# A nanobody against a DUF937 domain-containing protein

The target is a DUF937 domain-containing protein from Alcaligenaceae.

Target sequence: MTMSLLNSVLSRAASVVLGKDQKEQATLLTAFLQAVNQYPGGINGLLEAFKQGGLGAVVQSWMSQGENLPIAPAQLQQVLGHSMVDDLVSKTGLNQDSVLNHLSSLLPVVVDKIFSQNNNTVNDSGQVDMSQVMSTVFAMLTKK

Starting nanobody, numbered sequentially along the chain: EVQLVESGGGLVQAGGSLRLSCVASGIGADLDYAAWYRQPPGNERDWVATIAGSVTLYADSVKGRFTVSRDNAKNTLYLQMNSLEPEDTATYYCWDMERDIWGQGTLVTVSS

Backbone model:
């Protein structure tokens, strides 16, 4: 095998960065970000709902330096409620379990990125600046 | 190898319209997961709109004025830009999310 042929094969394999799960995550993340800005109080309102549901320490870990505490799909569903989960199912075409499993994996990282070192992504009314979020968060899906 | 080529940019007066195109070519090319970004002169590249499977999302600054659409038969992503403002002046880039590749960009200049 020549070096040119080997490099060509490796280059093609490396150029595809989204598999099936990552495509589902991209679709769901796009729908979720839309839903967050429609949530009462925006992202801040949603995070307050987690605190009211007894998950304050979990949310705080996502917003601070250090290790992000996990959230279970059942805990996530309890806080988001039926209406939001059903909306995400309808928009994405994913089933409820897939929506909750993907979100339980994505949400700690998304919140961490929204509230990381550059805190210009959320205004005083809790609205997320989509331009900054999309530039930052979606880069995560392609960097694996 | 997949390549993206943007076109349709130019000089337009405020209030006018332009339609940008991004043509994907190469084996396995499609634009089911793609986005438009723009880079204003002297600034960083900013997100404009995303199509991710069945879902579309727009930056607040362009919502209601810009529309992304796709023609799968032509492997082409479109950005319809209406009610253009001088602040929309930028180089517009197409991004293939699935392959993490960018086009070379097309310049849009909106005069007052």

All structures and effects described here are computed, and none has been confirmed by experiment.

## CDR2 and the target helix around T30

The first mutant changes the binder from A to S at position 29 in CDR1 and from G to N at position 53 in CDR2. A29 has no consistent contact with the target, and G53 only grazes target T27. Together the changes strengthen predicted binding, and this mutant becomes the current lead.

Neither new residue adds a contact, but their surroundings adjust. Binder T56 gains a backbone hydrogen bond to target Q34, binder L57 trades target T30 for L33, and binder E98 meets target V16. The hydrogen bonds from binder A52 and S54 to target T27 and K91 disappear. These exchanges offer no clear explanation for the gain.

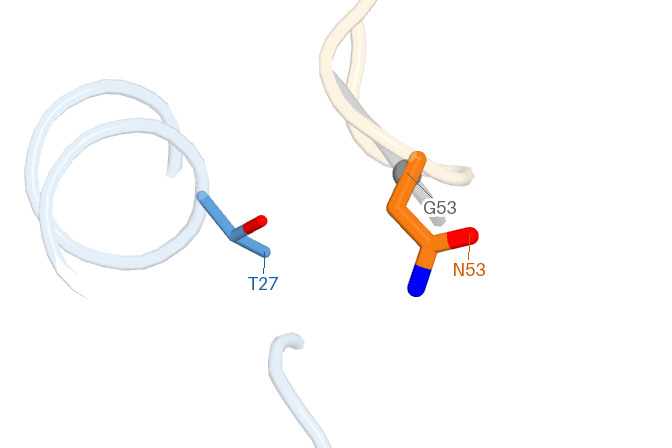
G to N at position 53 beside target T27, with the old side chain in gray, the new one in orange and the target in blue. Only one of the repeated predictions is pictured each time, with dashes for its possible hydrogen bonds; the description keeps to bonds found in a majority of the models.

Next comes L to F at position 57, where the leucine rests against target L33, Q34 and M134. This CDR2 change greatly weakens predicted binding. The mutant cannot be placed on the target with confidence, so its contacts are unknown. The rigid ring may be hard to accommodate with the rest of the interface as it stands.

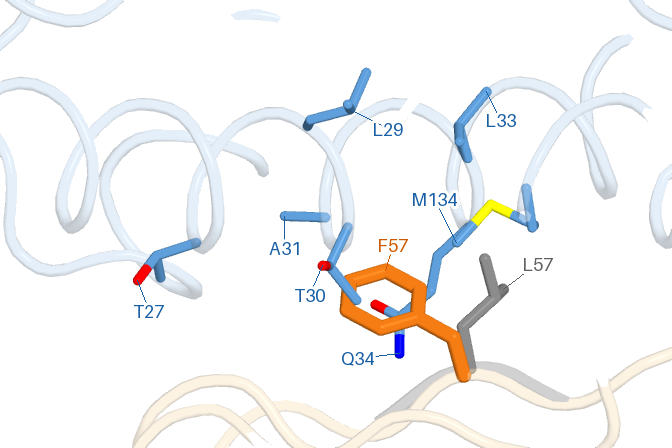
L to F at position 57, overlaid on the lead's pose near target T30, L33, Q34 and M134.

Another mutant pairs L to V at position 57 with W to F at position 95. The leucine contacts target L33, Q34 and M134, while the CDR3 tryptophan lies against target F138 and T142. With these changes, the binder is predicted to grip the target far worse. V57 touches target T30 and M134 but misses L33 and Q34, and F95 makes no lasting contact. Both side chains are smaller, so lost packing is a plausible cause, though their shares cannot be separated.

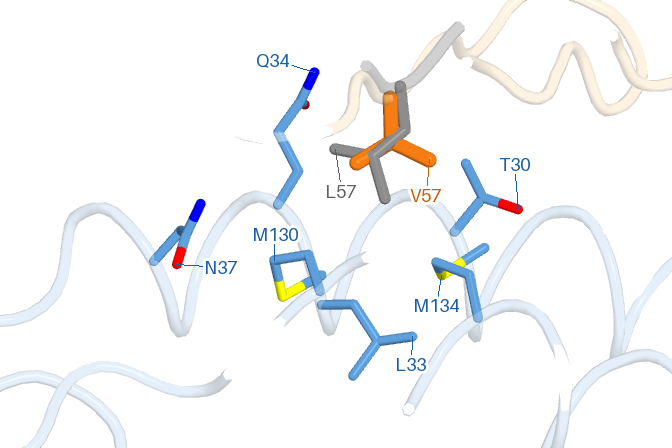
L to V at position 57, with target T30, L33, Q34 and M134.

Three changes follow together: A to G at position 52, V to A at position 55 and E to M at position 98. A52 brushes target A26, T27 and T30, and V55 sits on target T30 and A31. E98 lies against target V16, L18 and K23, pairs its backbone with those of V17 and L18, and forms a salt bridge with K23. According to the prediction, the combination makes the binder much worse at holding the target. No reliable pose emerges. Trimming CDR2 while removing a charge from CDR3 may loosen both loops at once.

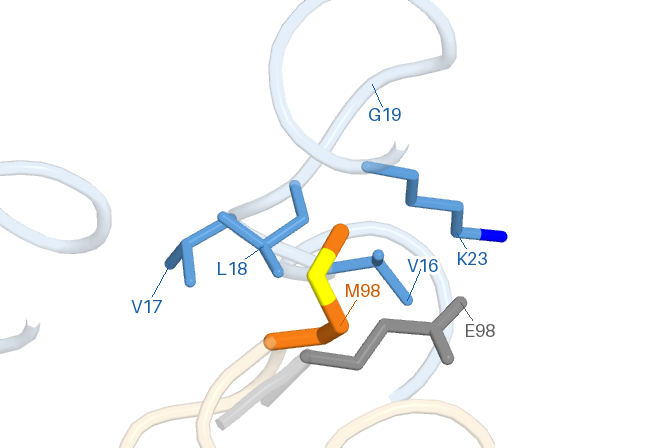
E to M at position 98, overlaid on the lead's pose beside target V16, V17, L18 and K23.

## CDR1 position 33 and the CDR2 backbone

Binder Y33 leans on target K23 and A26 and hydrogen-bonds to target T27. Changing Y to Q at position 33 sharply weakens predicted binding, leaving no dependable placement. Glutamine can still make hydrogen bonds, which suggests that the missing feature is the ring's broad packing surface.

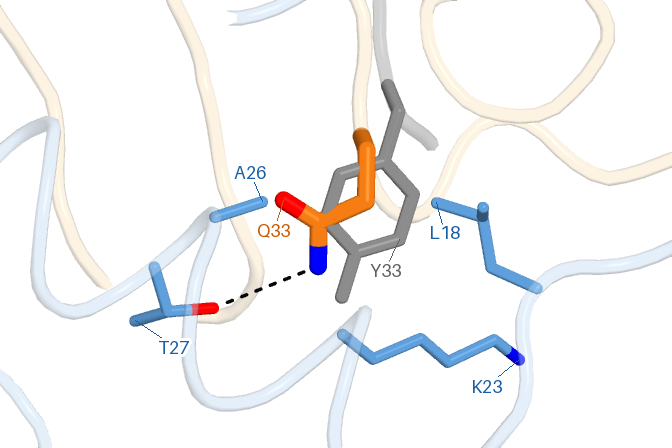
Y to Q at position 33, with target L18, K23, A26 and T27.

T to V at position 56 replaces a residue whose backbone hydrogen-bonds to target Q34. This CDR2 change leaves predicted binding about as it is, and the lead keeps threonine. V56 makes the same bond, as expected for a contact that does not use the side chain.

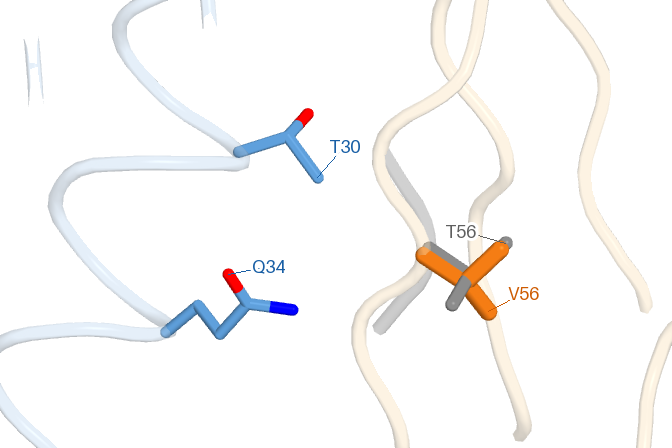
T to V at position 56, near target T30 and Q34.

The next mutant combines Y to E at position 33 with D to F at position 100. The tyrosine engages target K23, A26 and T27, whereas the CDR3 aspartate only skims target V17 and T142. With this pair, the modelled binder grips the target far worse, and its position becomes uncertain. Losing the ring at 33 could account for this, although F100 may contribute.

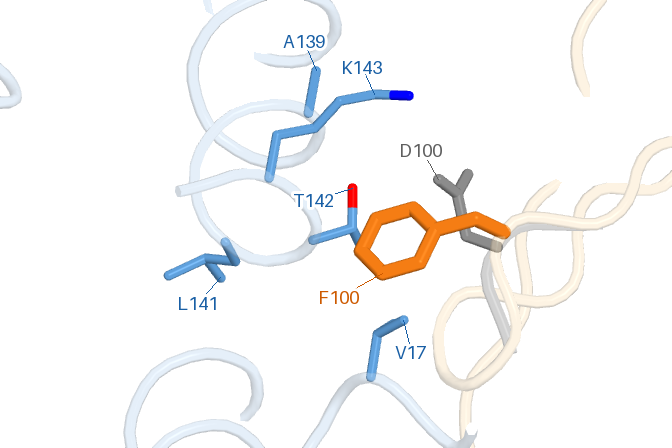
D to F at position 100, overlaid on the lead's pose near target V17, L141 and T142.

T to I at position 56 puts a larger side chain on the backbone that bonds to target Q34. According to the prediction, this makes the binder no better or worse at holding the target, and it is not kept. The bond survives, while binder E98 loses its packing against target V16. Position 56 seems indifferent among the three beta-branched residues.

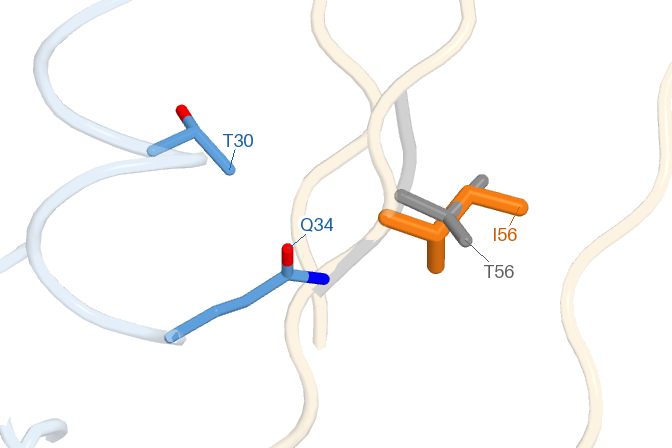
T to I at position 56, near target T30 and Q34.

N to G at position 53 restores the starting residue where asparagine lightly touches target T27. The reversal leaves predicted binding essentially unchanged, so the lead retains N53. Glycine grazes the same target residue. The hydrogen bonds from binder A52 and S54 to target T27 and K91 return, and the one from binder T56 to target Q34 goes. The two arrangements appear comparable, which points to binder S29 as the source of the first mutant's gain, though no contact explains how.

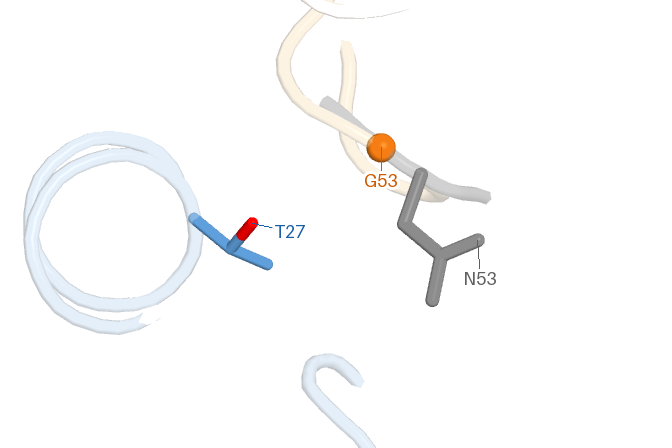
N to G at position 53, beside target T27.

## CDR3, CDR1 and the target surface around L18 and K23

M to Y at position 97 replaces a methionine that nestles against target L18 and F138. This CDR3 change strengthens predicted binding, and the mutant becomes the current lead, carrying S29, N53 and Y97. Tyrosine keeps the same partners. Its flat, less flexible ring probably suits the leucine and phenylalanine better than a mobile methionine chain does.

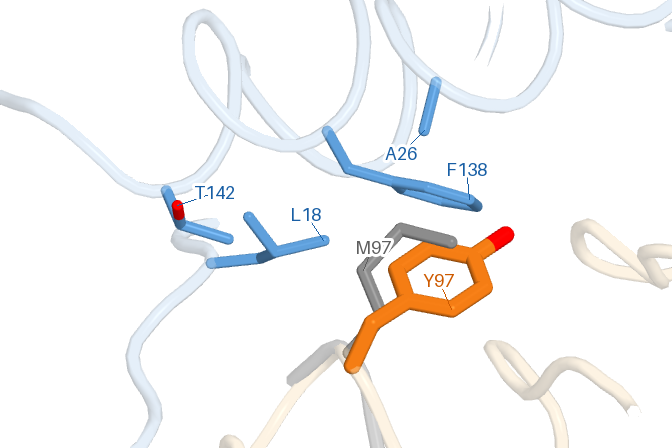
M to Y at position 97, with target L18, A26, F138 and T142.

On this lead, Y to T at position 33 comes with L to S at position 57. Y33 still contacts target K23, A26 and T27, and L57 covers target L33, Q34, M130 and M134. With both changes, the binder is expected to grip the target much worse. There is no trustworthy pose, but small polar residues would plausibly leave both patches poorly covered.

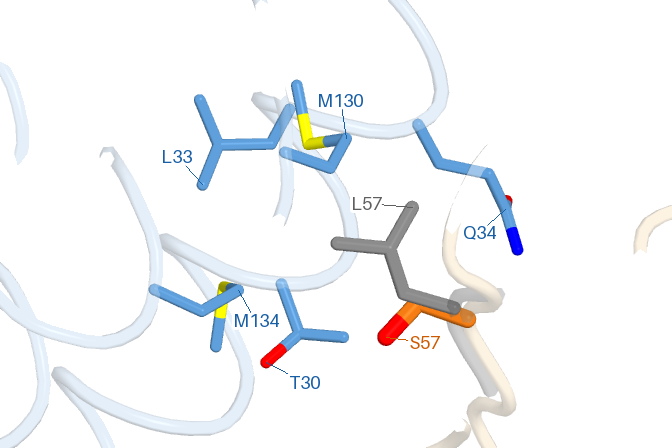
L to S at position 57, overlaid on the lead's pose near target L33, Q34, M130 and M134.

A triple mutant carries Y to L at position 33, V to D at position 55 and Y to R at position 97. In the lead, Y33 meets target K23, A26 and T27, V55 meets target T30, A31 and K91, and Y97 meets target L18 and F138. The prediction makes this binder far worse at holding the target, with no settled placement. It loses two rings and brings charges to largely nonpolar contacts, and either could be costly.

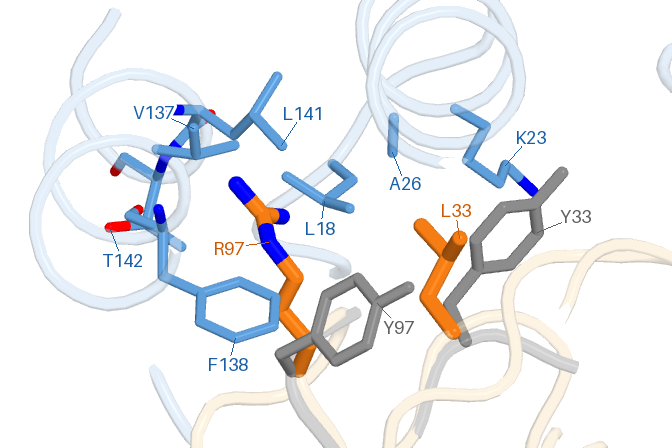
Y to R at position 97 and Y to L at position 33, overlaid on the lead's pose near target L18, K23, A26 and F138.

E to Q at position 98 is paired with R to Y at position 99. E98 has backbone bonds to target V17 and L18, packing against V16 and K23, and the salt bridge to K23. Binder R99 just reaches target V17. The pair leaves predicted binding roughly unchanged and is not carried forward. Q98 keeps only the packing against target K23, while Y99 skims target S15, V16 and V17. The glutamate's polar contacts may matter less than they appear to, or the tyrosine may offset their loss.

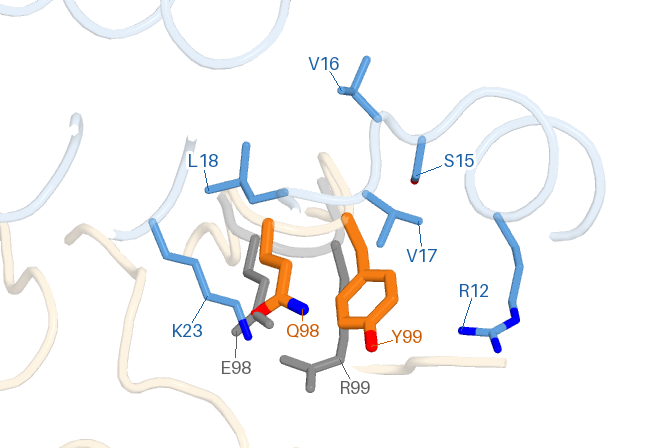
E to Q at position 98 and R to Y at position 99, with target S15, V16, V17, L18 and K23.

Y to D at position 33 and E to V at position 98 replace two residues that touch target K23. The tyrosine also contacts target A26 and T27, and the glutamate follows the target loop from V16 to L18. These CDR1 and CDR3 changes weaken predicted binding. The binder adopts a different pose: D33 lies against target G81 and S83 and bonds to the backbone of S83 and M84. Binder V98 touches target S83, M84 and D87, with a backbone bond to Q38. The move suggests that the original site no longer suits this mutant.

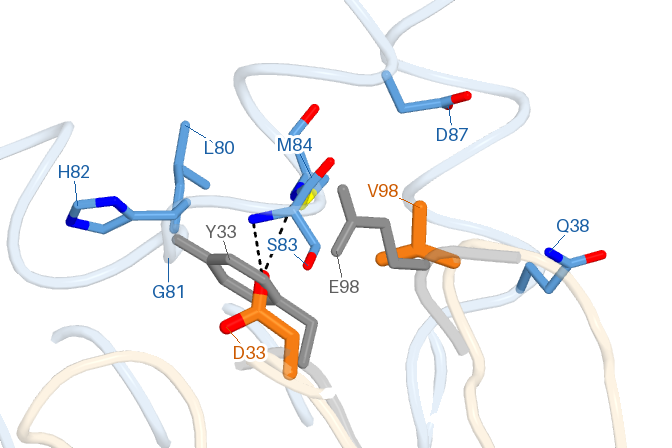
E to V at position 98 and Y to D at position 33, with the lead overlaid on the new pose near target Q38, G81, S83, M84 and D87.

## The target helices around T30 and M134

Another mutant has Y to E at position 33, L to I at position 57 and R to D at position 99. Y33 contacts target K23, A26 and T27, L57 contacts target L33, Q34, M130 and M134, and R99 grazes target V17. With these changes, the computed grip is far worse, and no pose is convincing. This fits the earlier losses of the ring at 33, although no change is isolated here.

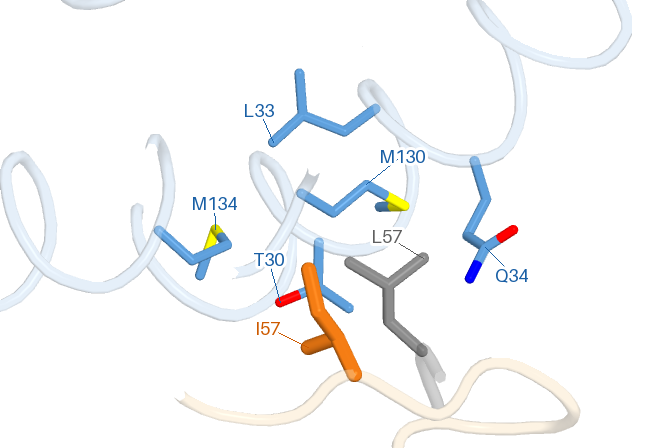
L to I at position 57, with target T30, L33, Q34, M130 and M134.

Next are Y to F at position 33, L to F at position 57 and D to K at position 100. Y33 rests on target K23 and A26 and bonds to T27, L57 lies against target L33, Q34, M130 and M134, and D100 brushes target V17. According to the prediction, these changes make the binder better at holding the target, and the mutant becomes the current lead.

The pose shifts. F33 lacks the hydrogen bond but keeps target K23 and A26 and adds L18, M134 and F138. F57 settles on target T30, M130, V133 and M134, and K100 meets target A14. Binder D30 and D32 gain salt bridges to target K23, and binder A52 reaches target M134. In exchange, binder W47 leaves target M134, and binder T50 and W95 leave target F138.

Without its hydroxyl, the ring at 33 may sit more easily among nonpolar residues. F57 was strongly unfavorable alone in an earlier lead, so its fit probably depends on the shifted pose. No single change can be given the credit.

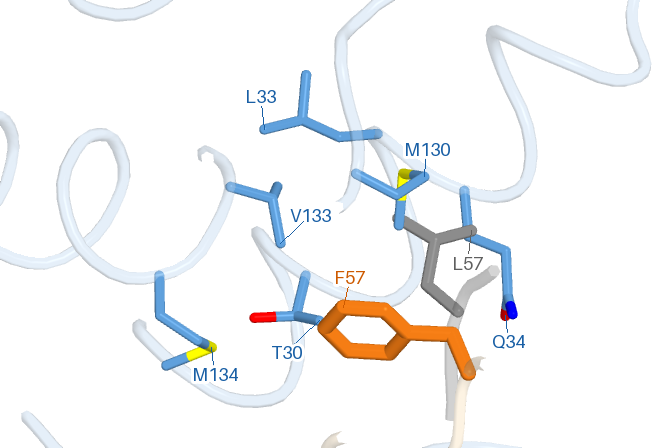
L to F at position 57, with target T30, M130, V133 and M134.

T to F at position 50 is then combined with E to W at position 98. Framework residue T50 touches target M134. E98 now hydrogen-bonds with target S15, V16 and L18, lies against V17 and F138, and keeps its salt bridge to K23. The pair greatly weakens predicted binding, and the binder cannot be placed reliably. Two bulky rings may crowd the interface, and the glutamate's charge is lost as well.

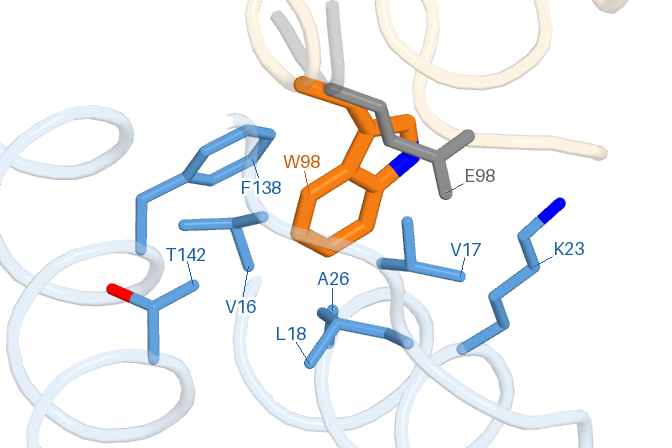
E to W at position 98, with target V16, V17, L18, K23 and F138.

## The whole interface

The best design carries A to S at position 29, Y to F at position 33, G to N at position 53, L to F at position 57, M to Y at position 97 and D to K at position 100. Its predicted binding is far better than that of the starting nanobody, and its interface is modelled with confidence.

Final sequence: EVQLVESGGGLVQAGGSLRLSCVASGIGSDLDFAAWYRQPPGNERDWVATIANSVTFYADSVKGRFTVSRDNAKNTLYLQMNSLEPEDTATYYCWDYERKIWGQGTLVTVSS

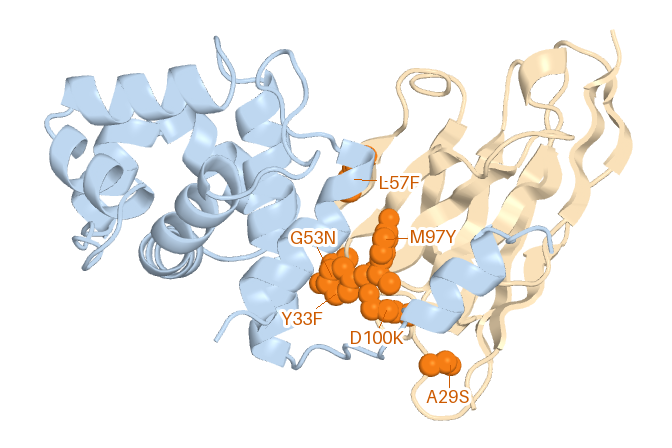
The final complex, with the target in pale blue, the binder in pale orange and the side chains that differ from the start as orange spheres.

The predictions favor an aromatic core at binder positions 33, 57 and 97, covering target L18, A26, T30, M130, M134 and F138. Position 33 takes phenylalanine or tyrosine, and every mutant without a ring there fares worse. Tyrosine is preferred to methionine at 97. Position 57 suits leucine, with phenylalanine favored only in the design that also has F33, Y97 and K100. Binder W47, T50, A52 and V55 supply the surrounding packing.

At the edges, the favored design places acidic binder residues D30, D32 and E98 around target K23 and runs the CDR3 backbone along the target loop near V16. There is some freedom here: valine or isoleucine at 56, glycine at 53, and glutamine at 98 together with tyrosine at 99 are about neutral in the leads where they are tried. The predictions disfavor combinations that shrink the packing residues, put charges at 33, 55 or 97, or place large rings at both 50 and 98.